Target, (4S)-4-hydroxy-5-phosphonooxypentane-2,3-dione isomerase: MFAVVVTLNFDPATEDEFMPLMRENVRATFHNEPGCHQFDLCTDPDRPGEVFLYETYEDAAAFQTHLKTPHFLAFDAAVQHLVTGRDVRTFVNVSAHPNPNAATQ

Starting binder, a nanobody (VHH): QGQLVESGGGLVQPGGSLRLSCADAGSTFRLSDMAWYRQAPGKERELVARIGYNGGTNYADFVKGRFTISRDNAKSTLYLQMNSLKPEDTAMYYCARANWYSGEVYDYWGQGTRVTVSA

This is the structural model for those sequences.
Amino acid sequence: MFAVVVTLNFDPATEDEFMPLMRENVRATFHNEPGCHQFDLCTDPDRPGEVFLYETYEDAAAFQTHLKTPHFLAFDAAVQHLVTGRDVRTFVNVSAHPNPNAATQ
Amino acid sequence: QGQLVESGGGLVQPGGSLRLSCADAGSTFRLSDMAWYRQAPGKERELVARIGYNGGTNYADFVKGRFTISRDNAKSTLYLQMNSLKPEDTAMYYCARANWYSGEVYDYWGQGTRVTVSA
């Protein structure tokens, strides 16, 4: 399992433009890429203009496939003028531990 | 991808200087980490210097203060100022750009510019 940890920043005044594009990228990735296992979009009202993404893939090759998908390329083209900063880290070793109380999710 | 174009290479004597440029026709330059790599004939490509989208720099040990990487986001151009050149610096020099979303993986490369240092 391969993890991708992303923080993106944008001007808070552009939230109404940025957030729908981000939500569509999350939705399309999770529904159209069998190699994507998790894709969480996190926000905090105390940090406007910031999103945090936690993404897991089967392996690094599945993440490279993600970067070439039509929905990612559309997201990339639409969002790049809105992004003011980013931090991306990847992890090749992931110890995923299922929550024993998550049977009703 | 043919989006990165290097220039500024040439023939120079030992102790001389060159300034390499890399023009990026892509739209993501300001968000991208950039690097210079070099490759001498028969050798593996090696990192020379890198610069983050926010301006942080890192140099290979063999540079020893002789080279300076810089970027101009308004012109979408990466630079390498090379001073005190040595015959060992003879190589093809490549500009590399990381995908802005994936980070440190350099997926985009130029065709290179040749640097020859000889008496």
């Amino acid at each position: 399992m391969f993890a991708v940890v992303v923080t993106l920043n944008f001007d808070p005044a552009t939230e109404d433009e940025f957030m729908p594009l981000m939500r569509e990228n999350v939705r399309a990735t999770f529904h159209n890429e069998p190699g994507c296992h998790q894709f969480d979009l996190c926000t905090d009202p105390d940090r406007p203009g910031e999103v945090f993404l936690y993404e897991t893939y089967e392996d690094a090759a599945a993440f490279q496939t993600h970067l070439k998908t039509p929905h990612f390329l559309a997201f990339d083209a639409a969002v790049q003028h809105l992004v003011t900063g980013r931090d991306v880290r990847t992890f090749v070793n992931v110890s995923a531990h299922p929550n024993p109380n998550a049977a009703t999710q | 991808q043919g989006q990165l174009v290097e220039s500024g290479g040439g023939l120079v004597q030992p102790g001389g200087s060159l300034r390499l440029s890399c023009a990026d026709a892509g739209s993501t330059f300001r968000l991208s980490d950039m690097a210079w790599y070099r490759q001498a004939p028969g050798k593996e490509r090696e990192l020379v210097a890198r610069i983050g989208y926010n301006g942080g720099t890192n140099y290979a040990d063999f540079v020893k203060g002789r080279f300076t990487i810089s970027r101009d986001n308004a012109k979408s151009t990466l630079y390498l100022q090379m001073n005190s050149l040595k015959p060992e610096d003879t190589a093809m020099y490549y500009c590399a750009r990381a995908n802005w979303y994936s980070g440190e993986v350099y997926d985009y490369w130029g065709q290179g510019t040749r640097v020859t240092v000889s008496a």

The site combined target helix residues, including F63, L67, F72, D76, V79 and Q80, with loop residue V83 and strand residues such as V6, L8, E55, R86, V88 and T90. Numbering ran sequentially along each chain, without an antibody scheme. Every structure and outcome here was computed, and none was measured.

In the starting binder's CDR1, S27, T28, R30 and L31 met the target around Q80 and V83, while D33 paired with target R86. Y53 of CDR2 lay against target G85 and R86. From CDR3, W100, Y101 and S102 reached the largely hydrophobic remainder of the site. Each variant was made from the best design so far, called the template.

Provided W100F was present in CDR3, the binder's hold on the target was predicted to loosen. The tryptophan had rested against target D76, V79 and V83, with a hydrogen bond to D76 and another from its backbone to target R86. Phenylalanine lacks the indole NH, so losing the D76 bond was a plausible cause, although the variant could not be placed reliably enough to confirm it.

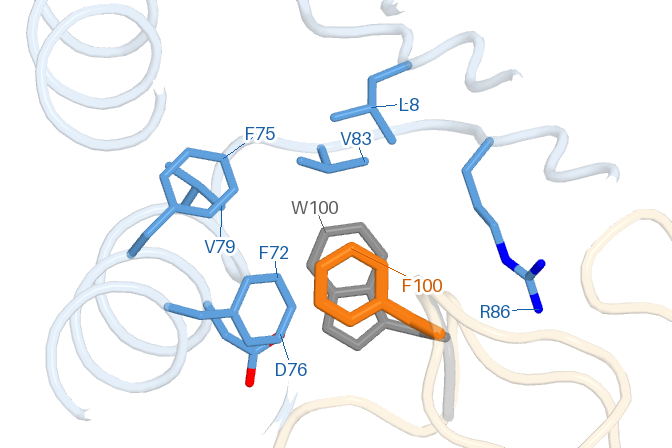
W100F, with the old side chain in gray, the new one in orange and target residues including D76, V79, V83 and R86 in blue. Only one of the repeated predictions is pictured each time, with dashes for its possible hydrogen bonds; a bond that most other predictions lack is treated as absent in the text.

The D33W variant in CDR1 was compared with the template, and its predicted binding was judged far worse. Binder D33 had formed a salt bridge with target R86, and no dependable binding geometry emerged with tryptophan. Replacing a small acid with a large neutral ring probably gave up an important charge pairing.

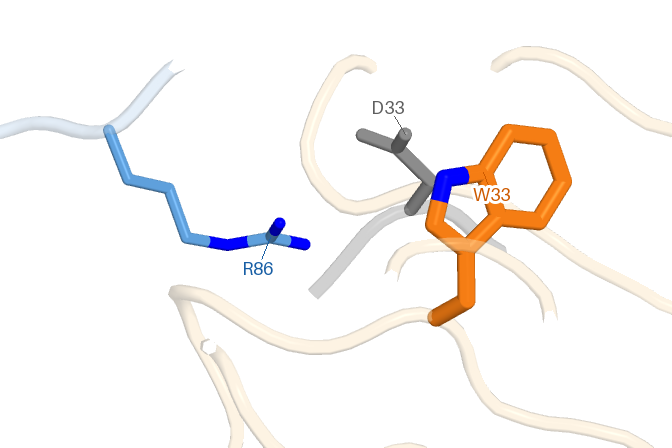
D33W, shown with target R86.

What happened to predicted binding with G103P was that it went up. This CDR3 glycine had only grazed target R86, whereas proline settled against target V88, and neighbouring binder S102 gained a hydrogen bond to target Q64. The ring offered nonpolar surface suited to valine and may also have steadied the loop. G103P was carried into the template.

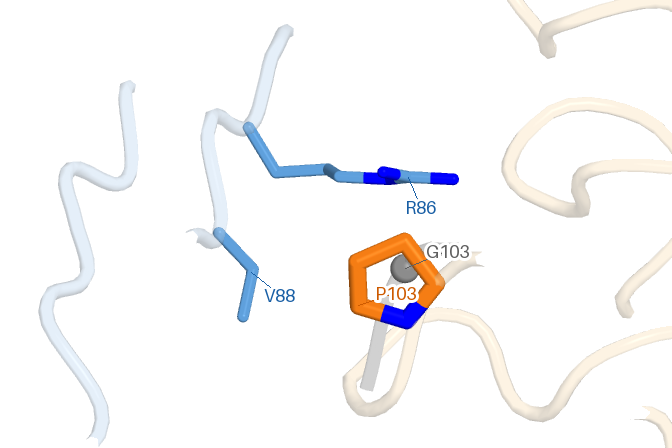
G103P, shown with target R86 and V88.

With R30K in CDR1, the binder's grip was expected to weaken. Arginine had hydrogen-bonded to the target backbone at Q80 and V83, while lysine found no consistent contact. Since the positive charge was preserved, the likely requirement was the reach and arrangement of the guanidinium group's hydrogen-bond donors.

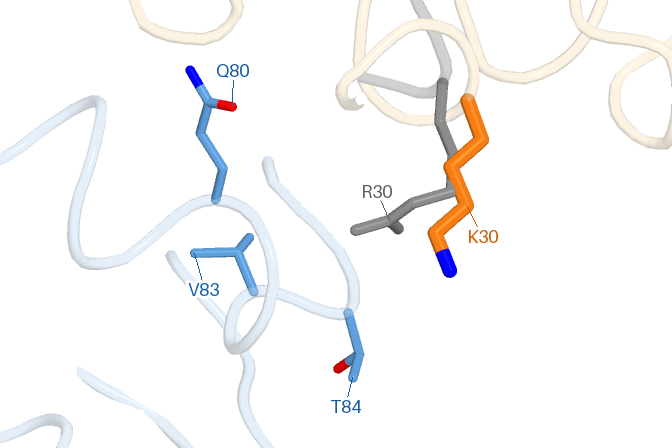
R30K, with target Q80, V83 and T84.

The Y101F variant in CDR3 was assessed against the template, and its computed binding came out worse. Tyrosine had nestled among target V6, E55, F63, L67 and F72 and hydrogen-bonded to E55. The variant's placement was uncertain, but the mutation removed only the hydroxyl, which suggested that satisfying the acid within this hydrophobic pocket mattered.

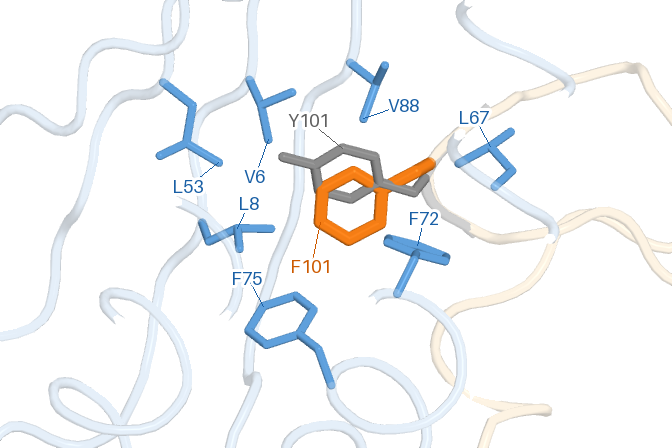
Y101F, with target residues including V6, L53, L67 and F72.

With D33Y, modelled binding went down sharply. The binder lost the carboxylate that had paired with target R86, and the complex had no well-defined arrangement. Tyrosine can hydrogen-bond or stack with arginine, but apparently neither ability could stand in for a compact negative charge here.

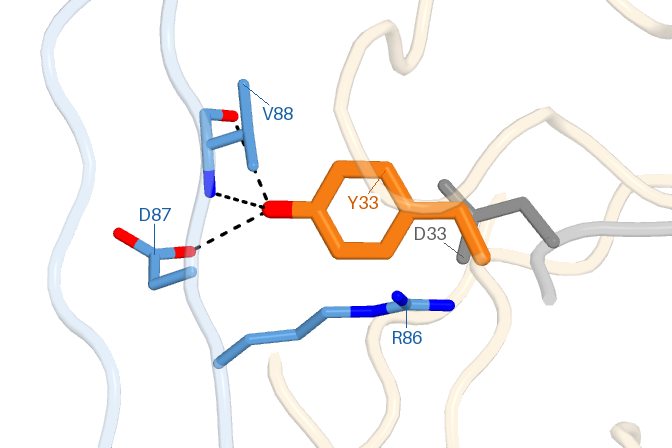
D33Y, with target R86, D87 and V88.

Once S32Y was present in CDR1, the binder's hold was predicted to loosen greatly. Serine had made only marginal contact with target R86, and the variant gave no trustworthy placement, so the contacts did not explain the loss. One possibility was that a large ring could not fit between binder L31 and D33 without disturbing them.

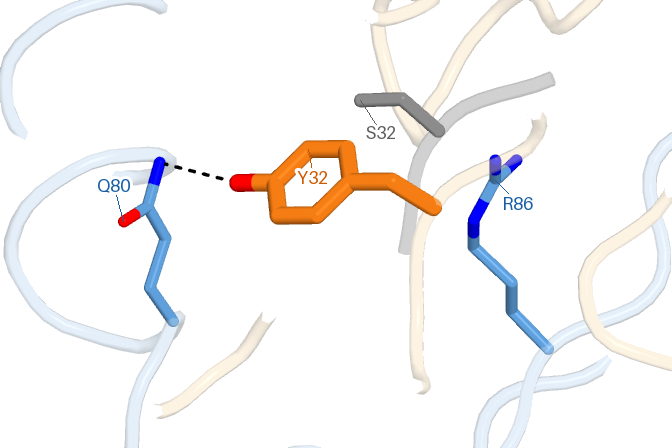
S32Y, with target Q80 and R86.

The L31I variant in CDR1 was weighed against the template, and its predicted binding was far poorer. Leucine had leaned on target V83 while its backbone hydrogen-bonded to target R86; contacts for isoleucine could not be assigned with confidence. The two are isomers, which pointed to shape: branching next to the backbone may have upset both the fit and the hydrogen bond.

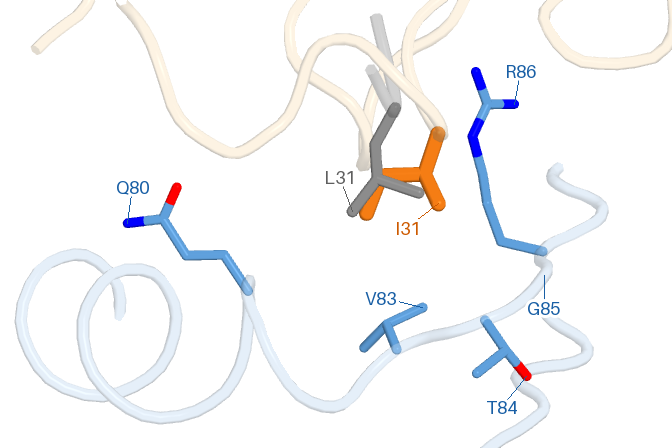
L31I, with target Q80 and V83 through R86.

What R30N did to computed binding was to lower it steeply. In place of arginine's hydrogen bonds to the target backbone at Q80 and V83, there was no settled binding mode. Asparagine can donate hydrogen bonds too, but its neutral amide was probably too short to span the same gap.

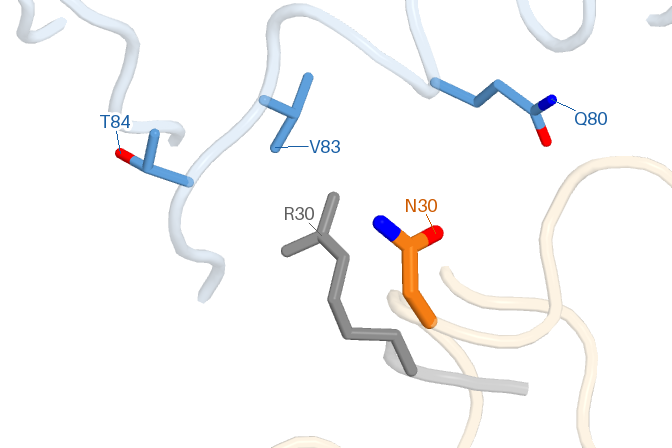
R30N, with target Q80, V83 and T84.

Provided the binder carried R30H, its hold was expected to slacken. Histidine merely brushed target Q80 and V83, where arginine had bonded to their backbone. Its shorter, rigid side chain seemed unable to present donors in the same positions.

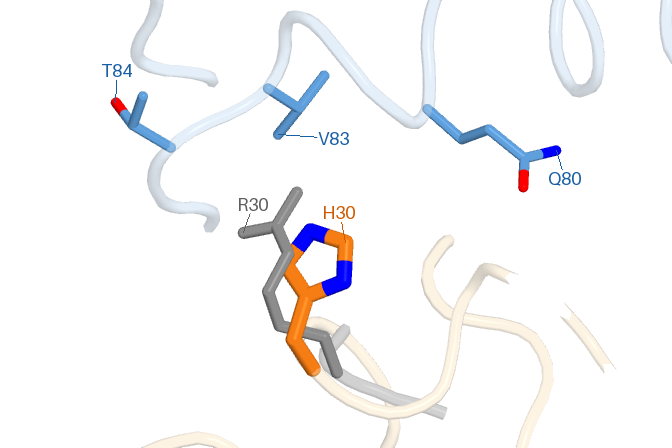
R30H, with target Q80, V83 and T84.

The Y101I variant was set against the template, and its modelled binding was judged worse. Isoleucine touched target L8 and F72, giving up tyrosine's contacts with target V6, F63 and L67 and its hydrogen bond to E55. Binder R30 also lost its bond to the backbone of target Q80. Hydrophobicity alone appeared insufficient in this pocket, and the effect extended as far as CDR1.

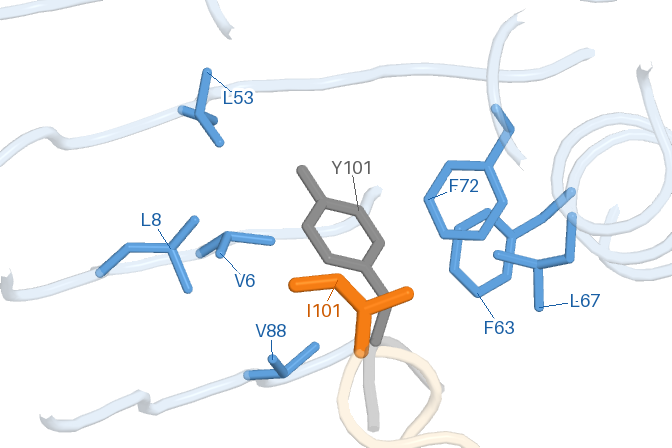
Y101I, with target residues including V6, L8, F63, L67 and F72.

With S102G in CDR3, predicted binding rose. Serine had lain against target F63 and hydrogen-bonded to target Q64, while glycine only skimmed target F63, R86 and V88. Binder P103 moved from target V88 to T90, and binder W100 lost a contact with target L8. These changes, mostly losses, did not account for the gain; glycine may have allowed a more relaxed turn before the proline. S102G joined G103P in the template.

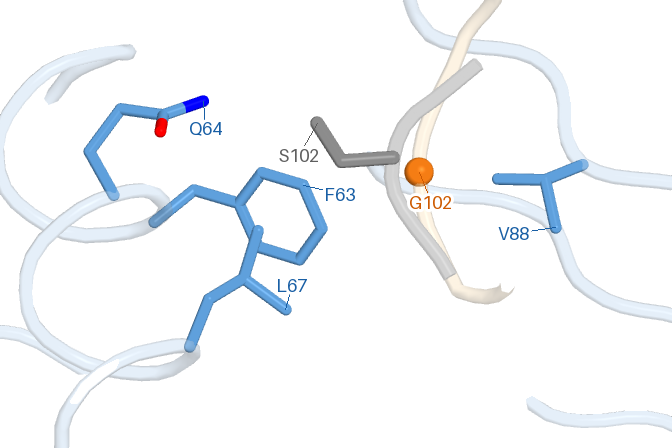
S102G, with target F63, Q64, L67 and V88.

With R30W in place, the binder's grip was predicted to weaken severely. The template's arginine still bonded to the target backbone at Q80 and V83, but the variant could not be positioned reliably. A bulky indole with a single NH was presumably a poor match for backbone carbonyls that suited a flexible side chain with several donors.

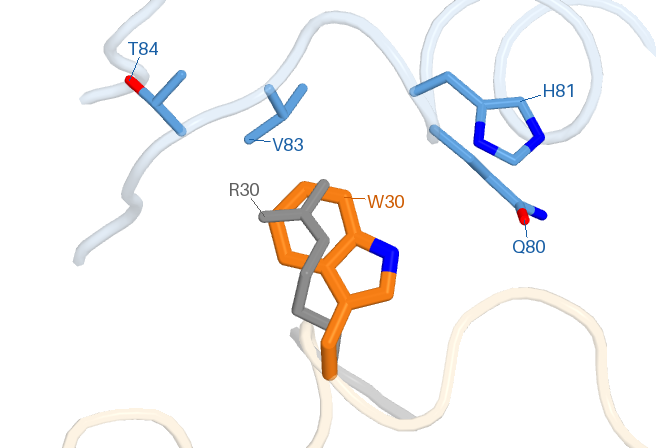
R30W laid onto the earlier design's pose, with target Q80, H81, V83 and T84.

The Y101W variant was compared with the template, and its computed binding was weaker. Tryptophan lay against target L8, F72 and F75 and hydrogen-bonded to target D76, while binder W100 gained contact with target R86. Gone were tyrosine's bond to target E55 and its contacts with V6, F63 and L67. The larger ring engaged a different part of the pocket, which apparently did not repay that loss.

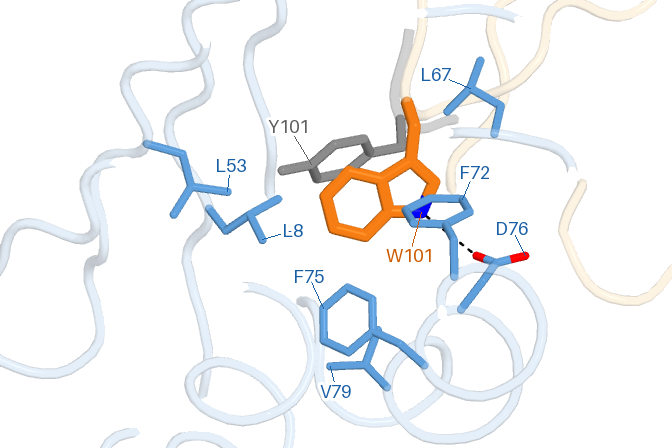
Y101W, with target residues including L8, F72, F75 and D76.

What happened to modelled binding with W100D was that it fell a long way. Tryptophan had covered target V79 and V83 and donated a hydrogen bond to target D76; aspartate yielded no convincing complex. It removed the nonpolar surface and would have put a negative charge near D76, and both changes probably contributed.

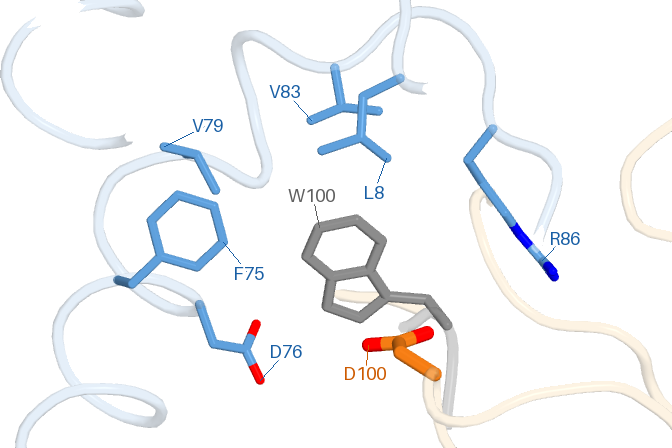
W100D laid onto the earlier design's pose, with target residues including D76, V79, V83 and R86.

Provided N99H was present in CDR3, the binder's hold was predicted to tighten. Asparagine had rested on target L67, and histidine kept that contact while also reaching target F72. An aromatic yet polar ring plausibly suited this hydrophobic helical patch better than a small amide did. N99H was added to the template.

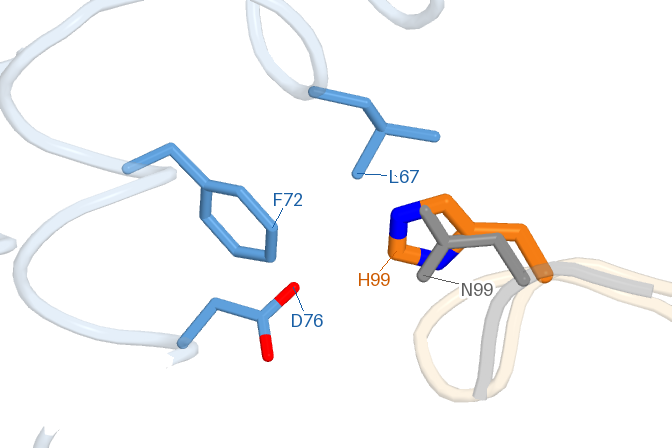
N99H, with target L67, F72 and D76.

The G102M variant was assessed against the template, and its predicted binding was judged far worse. Where glycine had scarcely met target F63, R86 and V88, methionine pressed against target F63 and L67. Binder H99 traded target L67 for a hydrogen bond to D76, binder W100 regained target L8, and binder P103 returned from target T90 to V88. The last two contacts had also been present with serine at 102, suggesting that a side chain here pushed the loop into a less favorable arrangement. Glycine was retained.

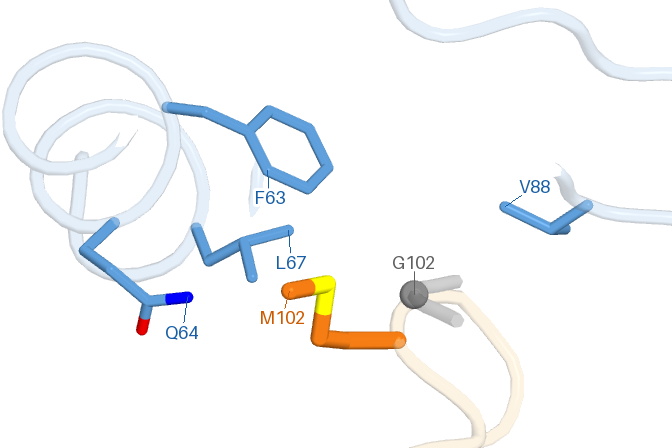
G102M, with target F63, Q64, L67 and V88.

The best design carried N99H, S102G and G103P. It was predicted to bind far better than the starting nanobody, with moderate confidence in its modelled interface.

Final binder: QGQLVESGGGLVQPGGSLRLSCADAGSTFRLSDMAWYRQAPGKERELVARIGYNGGTNYADFVKGRFTISRDNAKSTLYLQMNSLKPEDTAMYYCARAHWYGPEVYDYWGQGTRVTVSA

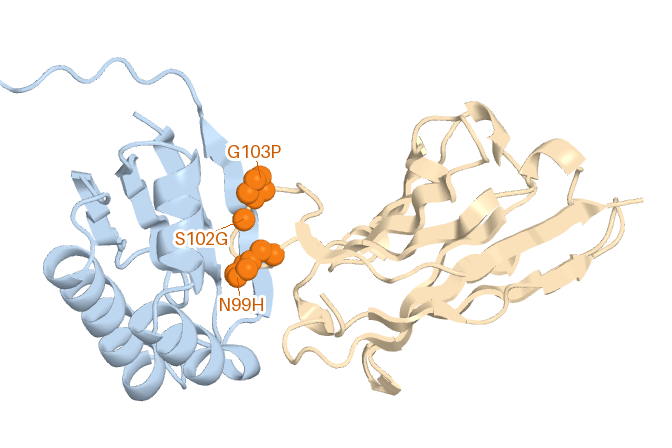
The whole final complex, with the target in pale blue, the binder in pale orange and the side chains that differ from the start as orange spheres.

The predictions favored a binder whose CDR3 anchors combined aromatic surface with a well-placed hydrogen-bond donor: W100 for target D76 and V79, and Y101 for target E55 and the hydrophobic pocket around it. In CDR1 they favored arginine at 30 for the target backbone at Q80 and V83, leucine at 31 against target V83, and aspartate at 33 opposite target R86. Binder S27 and T28 at target Q80, and binder Y53 at target G85 and R86, remained in the interface but were never varied.

The predicted gains all came from binder positions flanking the aromatic anchors: histidine at 99 against target L67 and F72, glycine at 102, and proline at 103 against the target strand bearing V88 and T90. The predictions argued against large aromatics at binder positions 30, 32 and 33, a short amide at 30, an acid at 100 and methionine at 102. They also disfavored seemingly conservative mutations of the anchors, including R30K, L31I, W100F, Y101F and Y101W. This target appeared to want the exact shapes and donors of those anchors preserved, with the surrounding loop adjusted to fit.